The target is an acetyltransferase from Streptococcus.

Target sequence: MFTIRKANLDDIRAIQEVCSQTWQATYHDIYTTAYIDRVIDEHYNLERLKQDVLENSSFWNGYWVAEKEGEILGCIAGGMDEKEHANVYVLYISPKAQRQGAGHLLLKTLTDYQKMHFNAKEQWVSVAEDNTIGIPFYEKEGFILDHILDNSHDNAEARDLQYKRDI

Starting minibinder sequence: QSENYTEEELREIFREGARIFKEVREEFYERHGSLDDEDEFRDDFVDALQEEYPDLSDDIAYQFFRILQFYYLH

Co-folded model of the target and the binder:
Amino acid sequence: MFTIRKANLDDIRAIQEVCSQTWQATYHDIYTTAYIDRVIDEHYNLERLKQDVLENSSFWNGYWVAEKEGEILGCIAGGMDEKEHANVYVLYISPKAQRQGAGHLLLKTLTDYQKMHFNAKEQWVSVAEDNTIGIPFYEKEGFILDHILDNSHDNAEARDLQYKRDI
Amino acid sequence: QSENYTEEELREIFREGARIFKEVREEFYERHGSLDDEDEFRDDFVDALQEEYPDLSDDIAYQFFRILQFYYLH
């Protein structure tokens, strides 16, 4: 149903829209509107996305997108860290496409890439404590809570759950 | 600008960059009360990293800043 592929520059407006919609839908009860707007403007503006789509290193693996009938409905990005752990930094599915398997397919694609190219053995993700959509998804994918970090954002004081899995 | 770092050396610089990022972030919060001025926060990080690695290019230092922002974002 969904096709998963590496993103290219024609996708950056669609990625921006998916990330913006998903941040607003997921985090509106966790963070202030001002903080959400700042993150979208800083991390998902078109100039940043151009750089992040083109970059391909061990530390940043680019973006993959989930496409259905010509529409981009999800995206994923990650990279290896200084401890040689794989990380999932971005995984967002448009609200209208959630619960249709796109998240699993995106995660599998990034995970297979990280295993193949960097011999990754464990994978990490940070999830906001009150992210009621993300937590069940990652737990179903075999992630287990390792520890909690206090995250003192200006307007939220939300804690971040550090999840990991063997891959 | 000539790049002299091996992949192994870049991994070490990224490791120190992660440590420096956390220190600069906390120090910036103490001075400014927020991270709202991303350009100044980025410049503080890049300055600190290049103090330890003077031959590191601006492009790589900015790349590390962007990745580390995601690492400490949700």

All structures and binding outcomes here are computed predictions, with no experimental measurements behind them.

## Step 1: I67->V

The I67->V variant, modelled in complex with the target, appeared to be a stronger binder. In the binder's third helix, I67 had rested against the target's F59 and W60. Valine, one carbon smaller, kept W60 and traded F59 for Y89, while binder H74 lost touch with target Y31. The smaller side chain may have fitted better among these aromatic rings. This variant became the template.

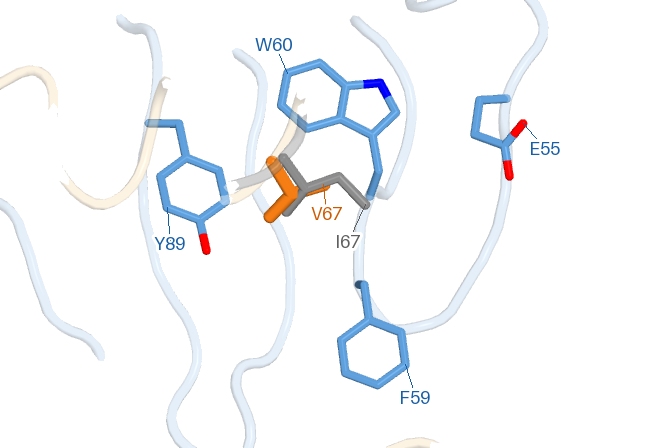
I67->V, with the old side chain gray, the new one orange and target residues E55, F59, W60 and Y89 blue. Here and below, any dashes link polar atoms that lie close in one sampled model; some don't hold up in repeat predictions, and the text doesn't count them.

## Step 2: F14->R

With F14->R installed, the design was predicted to be a far inferior binder. F14, in the first helix, had lain against the target's F59, D81 and E82. Arginine might seem suited to those acids, but the variant could not be placed reliably on the target. The ring's contact with F59 probably mattered more than any charge pairing on offer.

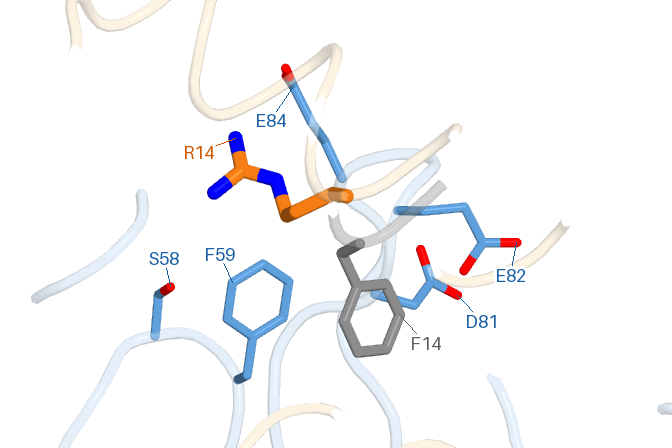
F14->R beside target F59, D81, E82 and E84.

## Step 3: F14->H + F64->V + R66->D + Q69->E

Against the template, F14->H + F64->V + R66->D + Q69->E was computed to be much weaker. Binder F14 and F64 had both touched the target's F59, R66 had formed a salt bridge with target D52, and Q69 had hydrogen-bonded to target R48. The mutations reduced the hydrophobic surface facing F59 and put an acid near D52. Either could have hurt, but no credible complex emerged to distinguish them.

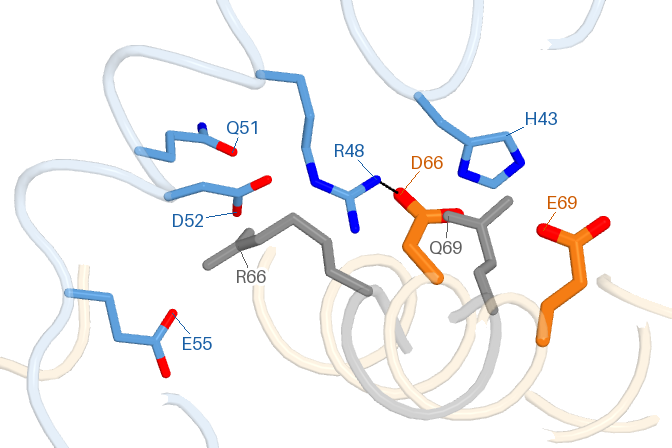
R66->D and Q69->E near target H43, R48, Q51 and D52.

## Step 4: R11->N + E38->N + V67->L + H74->Q

For R11->N + E38->N + V67->L + H74->Q, predicted binding went sharply downward. Binder R11 had paired with target E84, E38 had sat near the like-charged target E42, and V67 had touched target W60 and Y89. The terminal H74 had contacted target W23 and shared a backbone hydrogen bond with S126. Losing the salt bridge or crowding position 67 may have outweighed any relief of repulsion, though the modelled complex was too uncertain to tell.

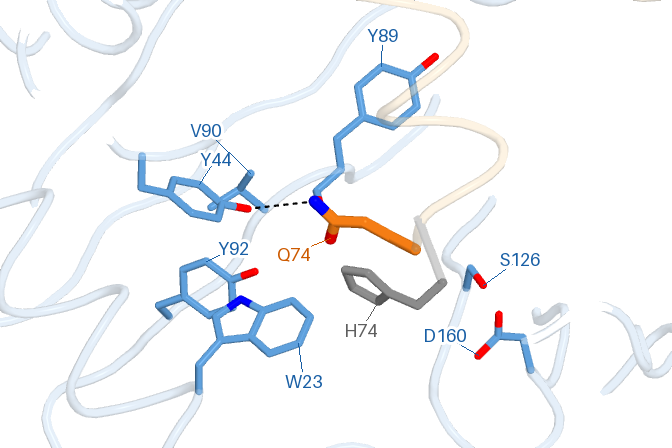
H74->Q among target W23, Y89, S126 and D160.

## Step 5: R25->L

Once R25->L was introduced, the binder was expected to hold the target far more loosely. R25, in the first helix, had only grazed the target's H153 and D154, yet the leucine variant found no dependable binding position. Such light contacts do not explain so large an effect.

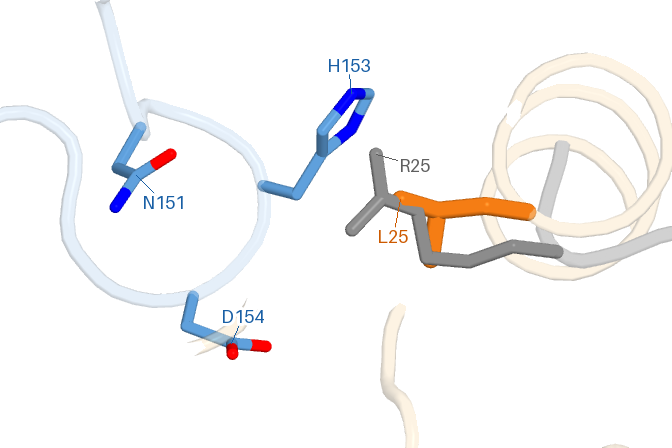
R25->L near target N151, H153 and D154.

## Step 6: R66->T

For R66->T, the predicted result was a large loss relative to the template. From the third helix, R66 had stretched along the target's R48 and Q51 to pair with D52, and had shared a backbone hydrogen bond with R48. The variant's placement was unreliable. Threonine is probably too short to cover this surface, and its branched side chain is also less favorable in a helix.

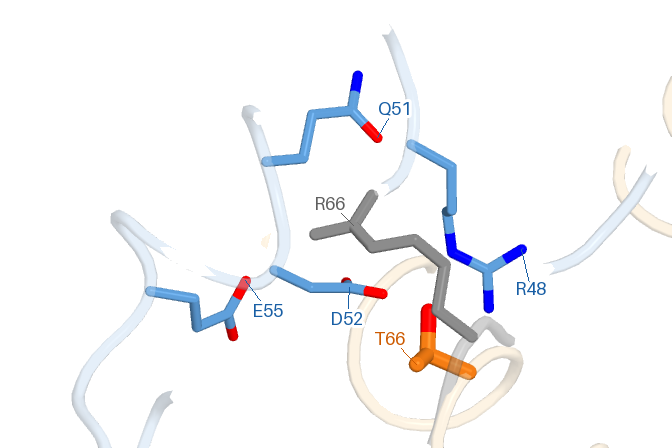
R66->T beside target R48, Q51, D52 and E55.

## Step 7: L10->D + R11->L + Q63->R + L73->Q

Modelled with the target, L10->D + R11->L + Q63->R + L73->Q looked like a much weaker binder. Binder L10 had touched target F59, and L73 had nestled against target W23, V39 and H43, so both mutations put polar groups at largely hydrophobic sites. R11's salt bridge to target E84 was removed too, and arginine replaced a glutamine that had hydrogen-bonded to target E55 and S57. With no convincing complex, no single mutation could be blamed.

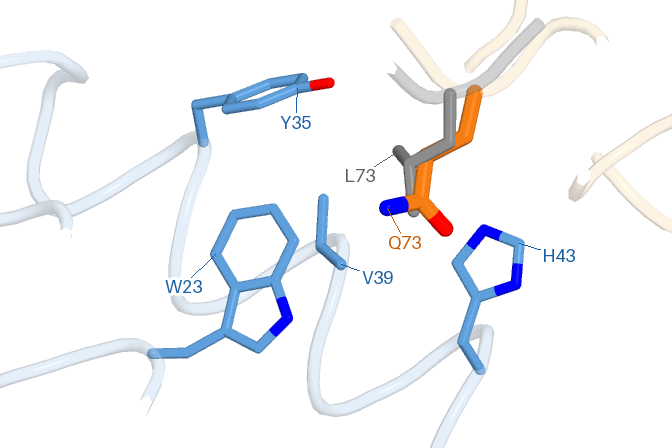
L73->Q beside target W23, Y35, V39 and H43.

## Step 8: L10->W

With L10->W in place, the prediction was for a markedly inferior binder. L10, in the first helix, had leaned on the target's F59, and the tryptophan variant could not be positioned with confidence. Hydrophobic character alone was evidently insufficient; the site may need something close to leucine in size as well.

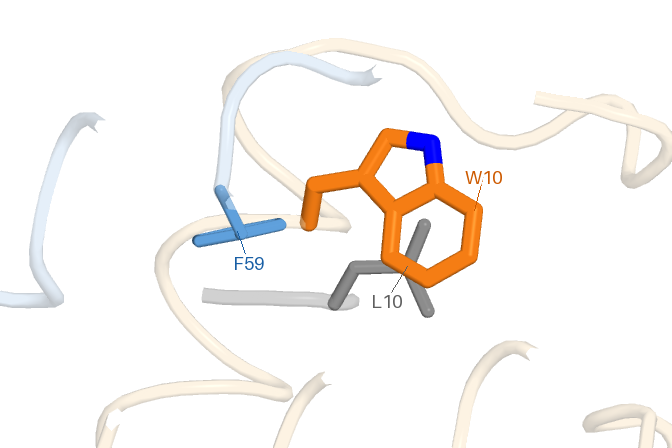
L10->W next to target F59.

## Step 9: E7->D + R25->L + E38->V + F64->T

Compared with the template, E7->D + R25->L + E38->V + F64->T was predicted to be far weaker. Binder E7 had hydrogen-bonded to target S58, E38 had adjoined target E42, and F64 had touched target F59. No trustworthy arrangement was found for the variant. Since R25->L had produced a similar outcome alone, this step said little about the other mutations.

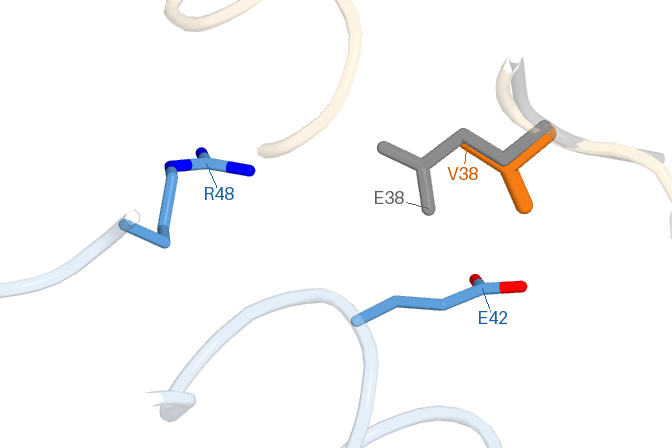
E38->V near target E42 and R48, with the variant laid onto the earlier design's pose.

## Step 10: E7->F + L35->Q

With E7->F + L35->Q, computed binding fell steeply. Phenylalanine could not reproduce the hydrogen bond from E7's side chain to the target's S58. L35, in the loop between the first two helices, had merely brushed target R38, E42 and D154. The complex became uncertain, leaving open whether the lost bond or the more polar loop was responsible.

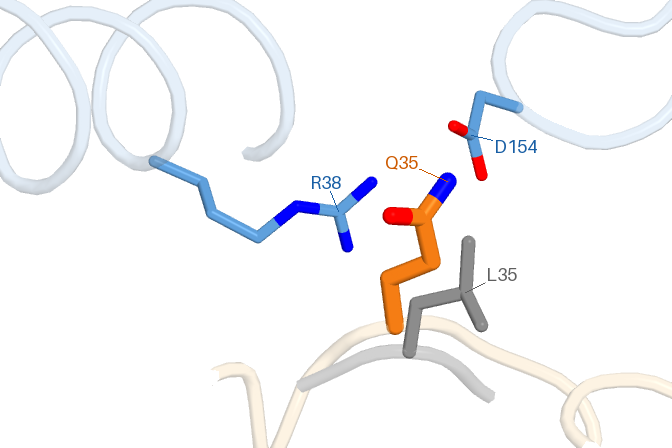
L35->Q near target R38 and D154.

## Step 11: R66->Y + Y71->K

Carrying R66->Y + Y71->K, the binder was predicted to bind about as before. Y66 still lay against the target's R48 but gave up the contacts with Q51 and D52. K71 formed a salt bridge with target D81, replacing tyrosine's packing against D81 and Y89. Elsewhere, binder A18 reached target E82, while the R11 bridge to target E84 and the Q69 bond to target R48 disappeared.

Gains and losses may have balanced. The D52 salt bridge was dispensable in this setting, perhaps because tyrosine was large enough to keep R48 covered. The template was unchanged.

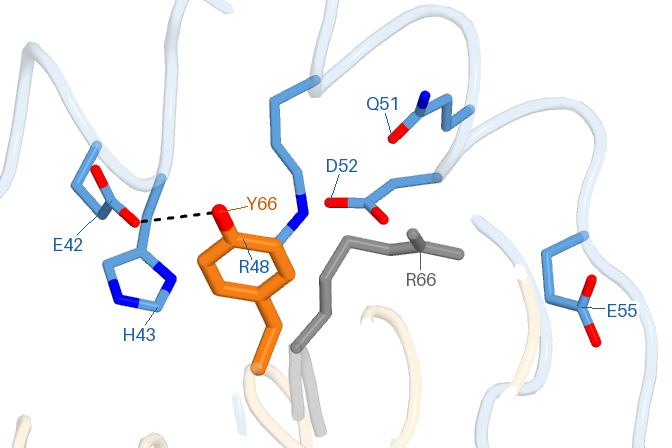
R66->Y beside target R48, Q51, D52 and E55.

## Step 12: A18->V + Y72->V

For A18->V + Y72->V, the modelled result was a large gain in binding over the template. The direct changes were small: V18, in the first helix, just reached the target's E82, and V72, in the third, lost tyrosine's faint contact with target N151.

More happened around them. Binder Y71 gained hydrogen bonds to target D81 and E82, and Q63 moved its packing from target E55 to W60. Binder D36 lost its salt bridge to target R38, and F70 lost contact with target Y44. The pair may have helped indirectly by seating Y71 better, although neither mutation was tested alone. Both were carried into the new template.

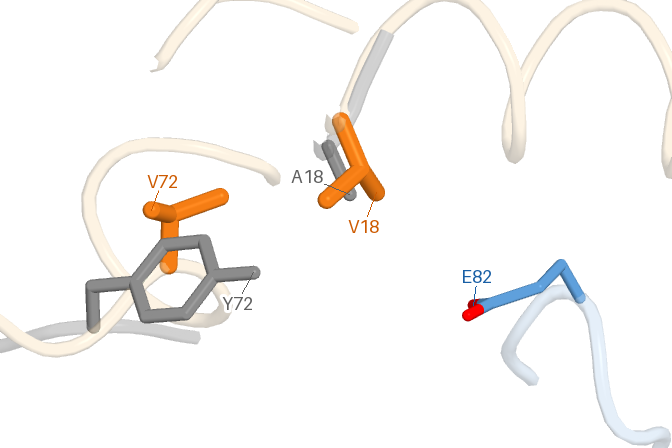
A18->V and Y72->V, with target E82.

## Step 13: R66->E + Y71->W

The R66->E + Y71->W variant appeared, in the modelled complex, to be a far weaker binder. R66 now paired with both D52 and E55 of the target, which glutamate would be expected to repel. Tryptophan removed the hydroxyl of Y71 and added bulk where tyrosine had fitted among target D81, E82, N87 and Y89. Either change could explain why no reliable complex was obtained.

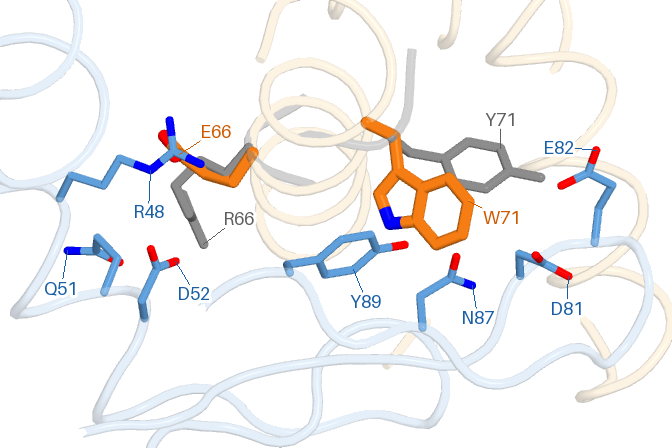
Y71->W and R66->E near target R48, D52, D81, E82 and Y89, with the variant laid onto the earlier design's pose.

## Step 14: L35->F + E38->P + Y62->D + Q63->L

With L35->F + E38->P + Y62->D + Q63->L installed, the design was predicted to be a superior binder. In the loop, F35 settled against the target's D154, where leucine had made no lasting contact. P38, in the second helix, kept touching target E42 without the like-charge pairing.

In the third helix, D62 added a hydrogen bond to target Q51, and L63 lay against target E55 in place of glutamine's contacts with S57 and W60. Binder V67 gained contact with target F59, while R66 lost its bridge to E55. Less repulsion and the new contacts plausibly helped, but their shares could not be separated. All four mutations entered the template.

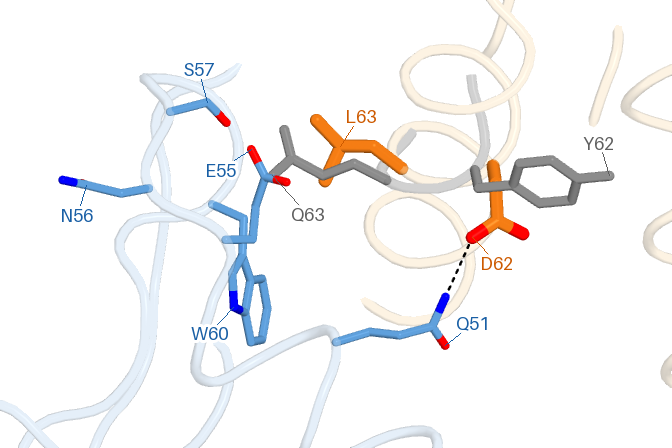
Q63->L and Y62->D near target Q51, E55, S57 and W60.

## Step 15: Q69->W

Set against the template, Q69->W was computed to be much weaker. Q69, in the third helix, had hydrogen-bonded to the target's E42 and R48 while resting on H43. Tryptophan held no stable contact, and the binder shifted. Binder R15 gained a salt bridge to target E84, but E7 lost target S58 and P38 lost target E42. Glutamine's slim amide can both donate and accept hydrogen bonds, which probably suited a site between an acid and a base.

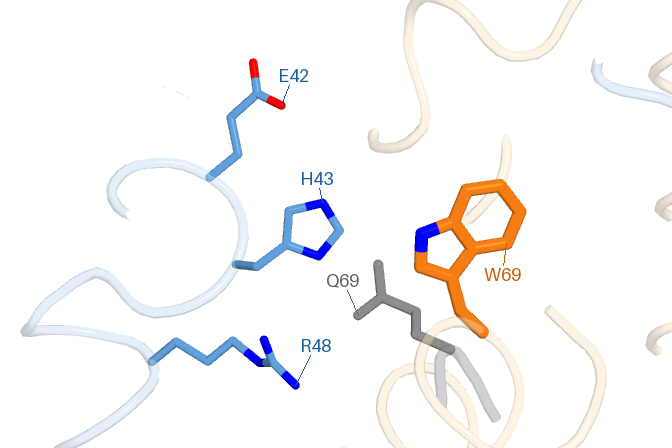
Q69->W beside target E42, H43 and R48.

## Step 16: E7->K + R15->V + V67->T + Y71->N

For E7->K + R15->V + V67->T + Y71->N, predicted binding dropped sharply. None of the new residues kept a consistent hold on the target. Position 7 lost target S58, position 15 lost E82, position 67 lost F59, W60 and Y89, and position 71 lost D81, E82, N87 and Y89. The binder moved, and L10, R11 and F14 shed contacts too. A polar group among the aromatic rings and a shorter residue at 71 may both have contributed, though neither was isolated.

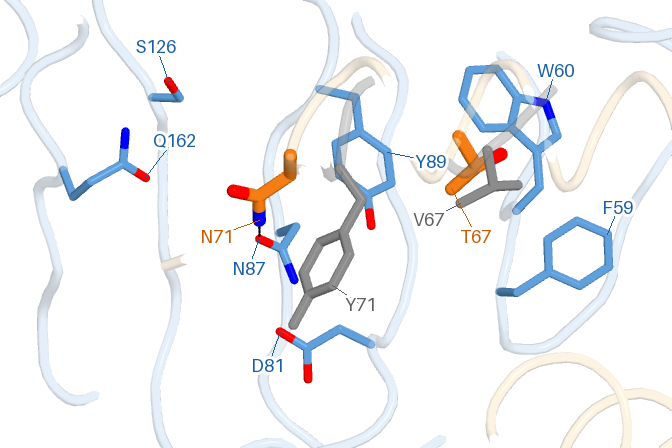
Y71->N and V67->T near target F59, W60, D81, N87 and Y89.

## Step 17: R25->G + Q69->L

Once R25->G + Q69->L was introduced, the binder was expected to bind more loosely. Glycine gave up R25's light contacts with target S152, H153 and D154. L69 touched target E42 and H43 but could not make glutamine's hydrogen bonds to E42 and R48. Binder F35 gained target H153, and V67 lost target F59. The missing hydrogen bonds offer an explanation consistent with step 15, although glycine may also have loosened the first helix.

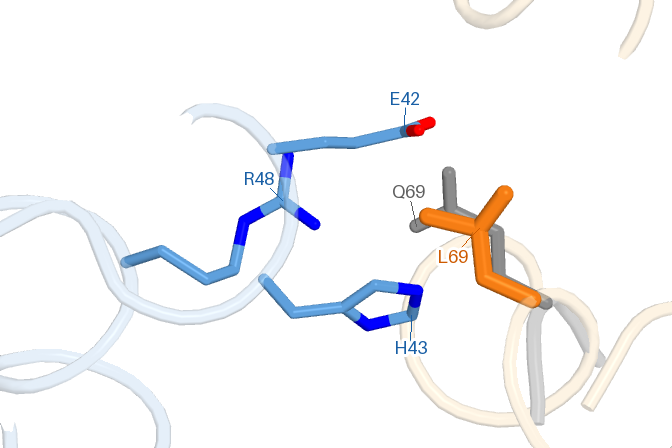
Q69->L beside target E42, H43 and R48.

## The final design

The best design was the template from step 14, carrying A18->V + L35->F + E38->P + Y62->D + Q63->L + V67->I's reverse, I67->V, together with Y72->V. It was predicted to bind far better than the starting design, with a confidently modelled interface.

Final sequence: QSENYTEEELREIFREGVRIFKEVREEFYERHGSFDDPDEFRDDFVDALQEEYPDLSDDIADLFFRVLQFYVLH

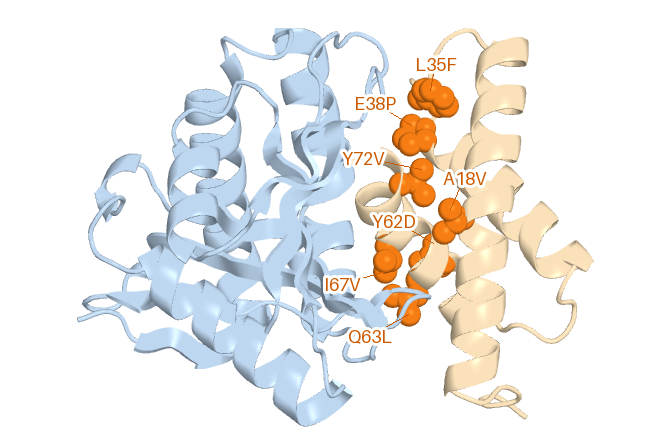
The final complex, with the target pale blue, the binder pale orange and side chains that differ from the start as orange spheres.

## What this target wants from a binder

The predictions favored well-fitted hydrophobic side chains against the target's F59, W60 and Y89, supplied by binder L10, F14, F64, V67 and F70. Size mattered: valine did better than isoleucine at 67, and leucine far better than tryptophan at 10.

Around that patch, they favored polar groups matched to their partners. Binder Q69 linked target E42 and R48, Y71 bonded to target D81 and E82, and R66 lay along target R48 to reach D52. Tyrosine at 66 and lysine at 71 were tolerated together. Binder E7 and R11 added links to target S58 and E84. V18, F35, P38, D62, L63 and V72 were favored only as members of groups.

The predictions argued against arginine at 14, a short or acidic residue at 66, and hydrophobic replacements for Q69. They also favored keeping R25, despite how little of the target it touched.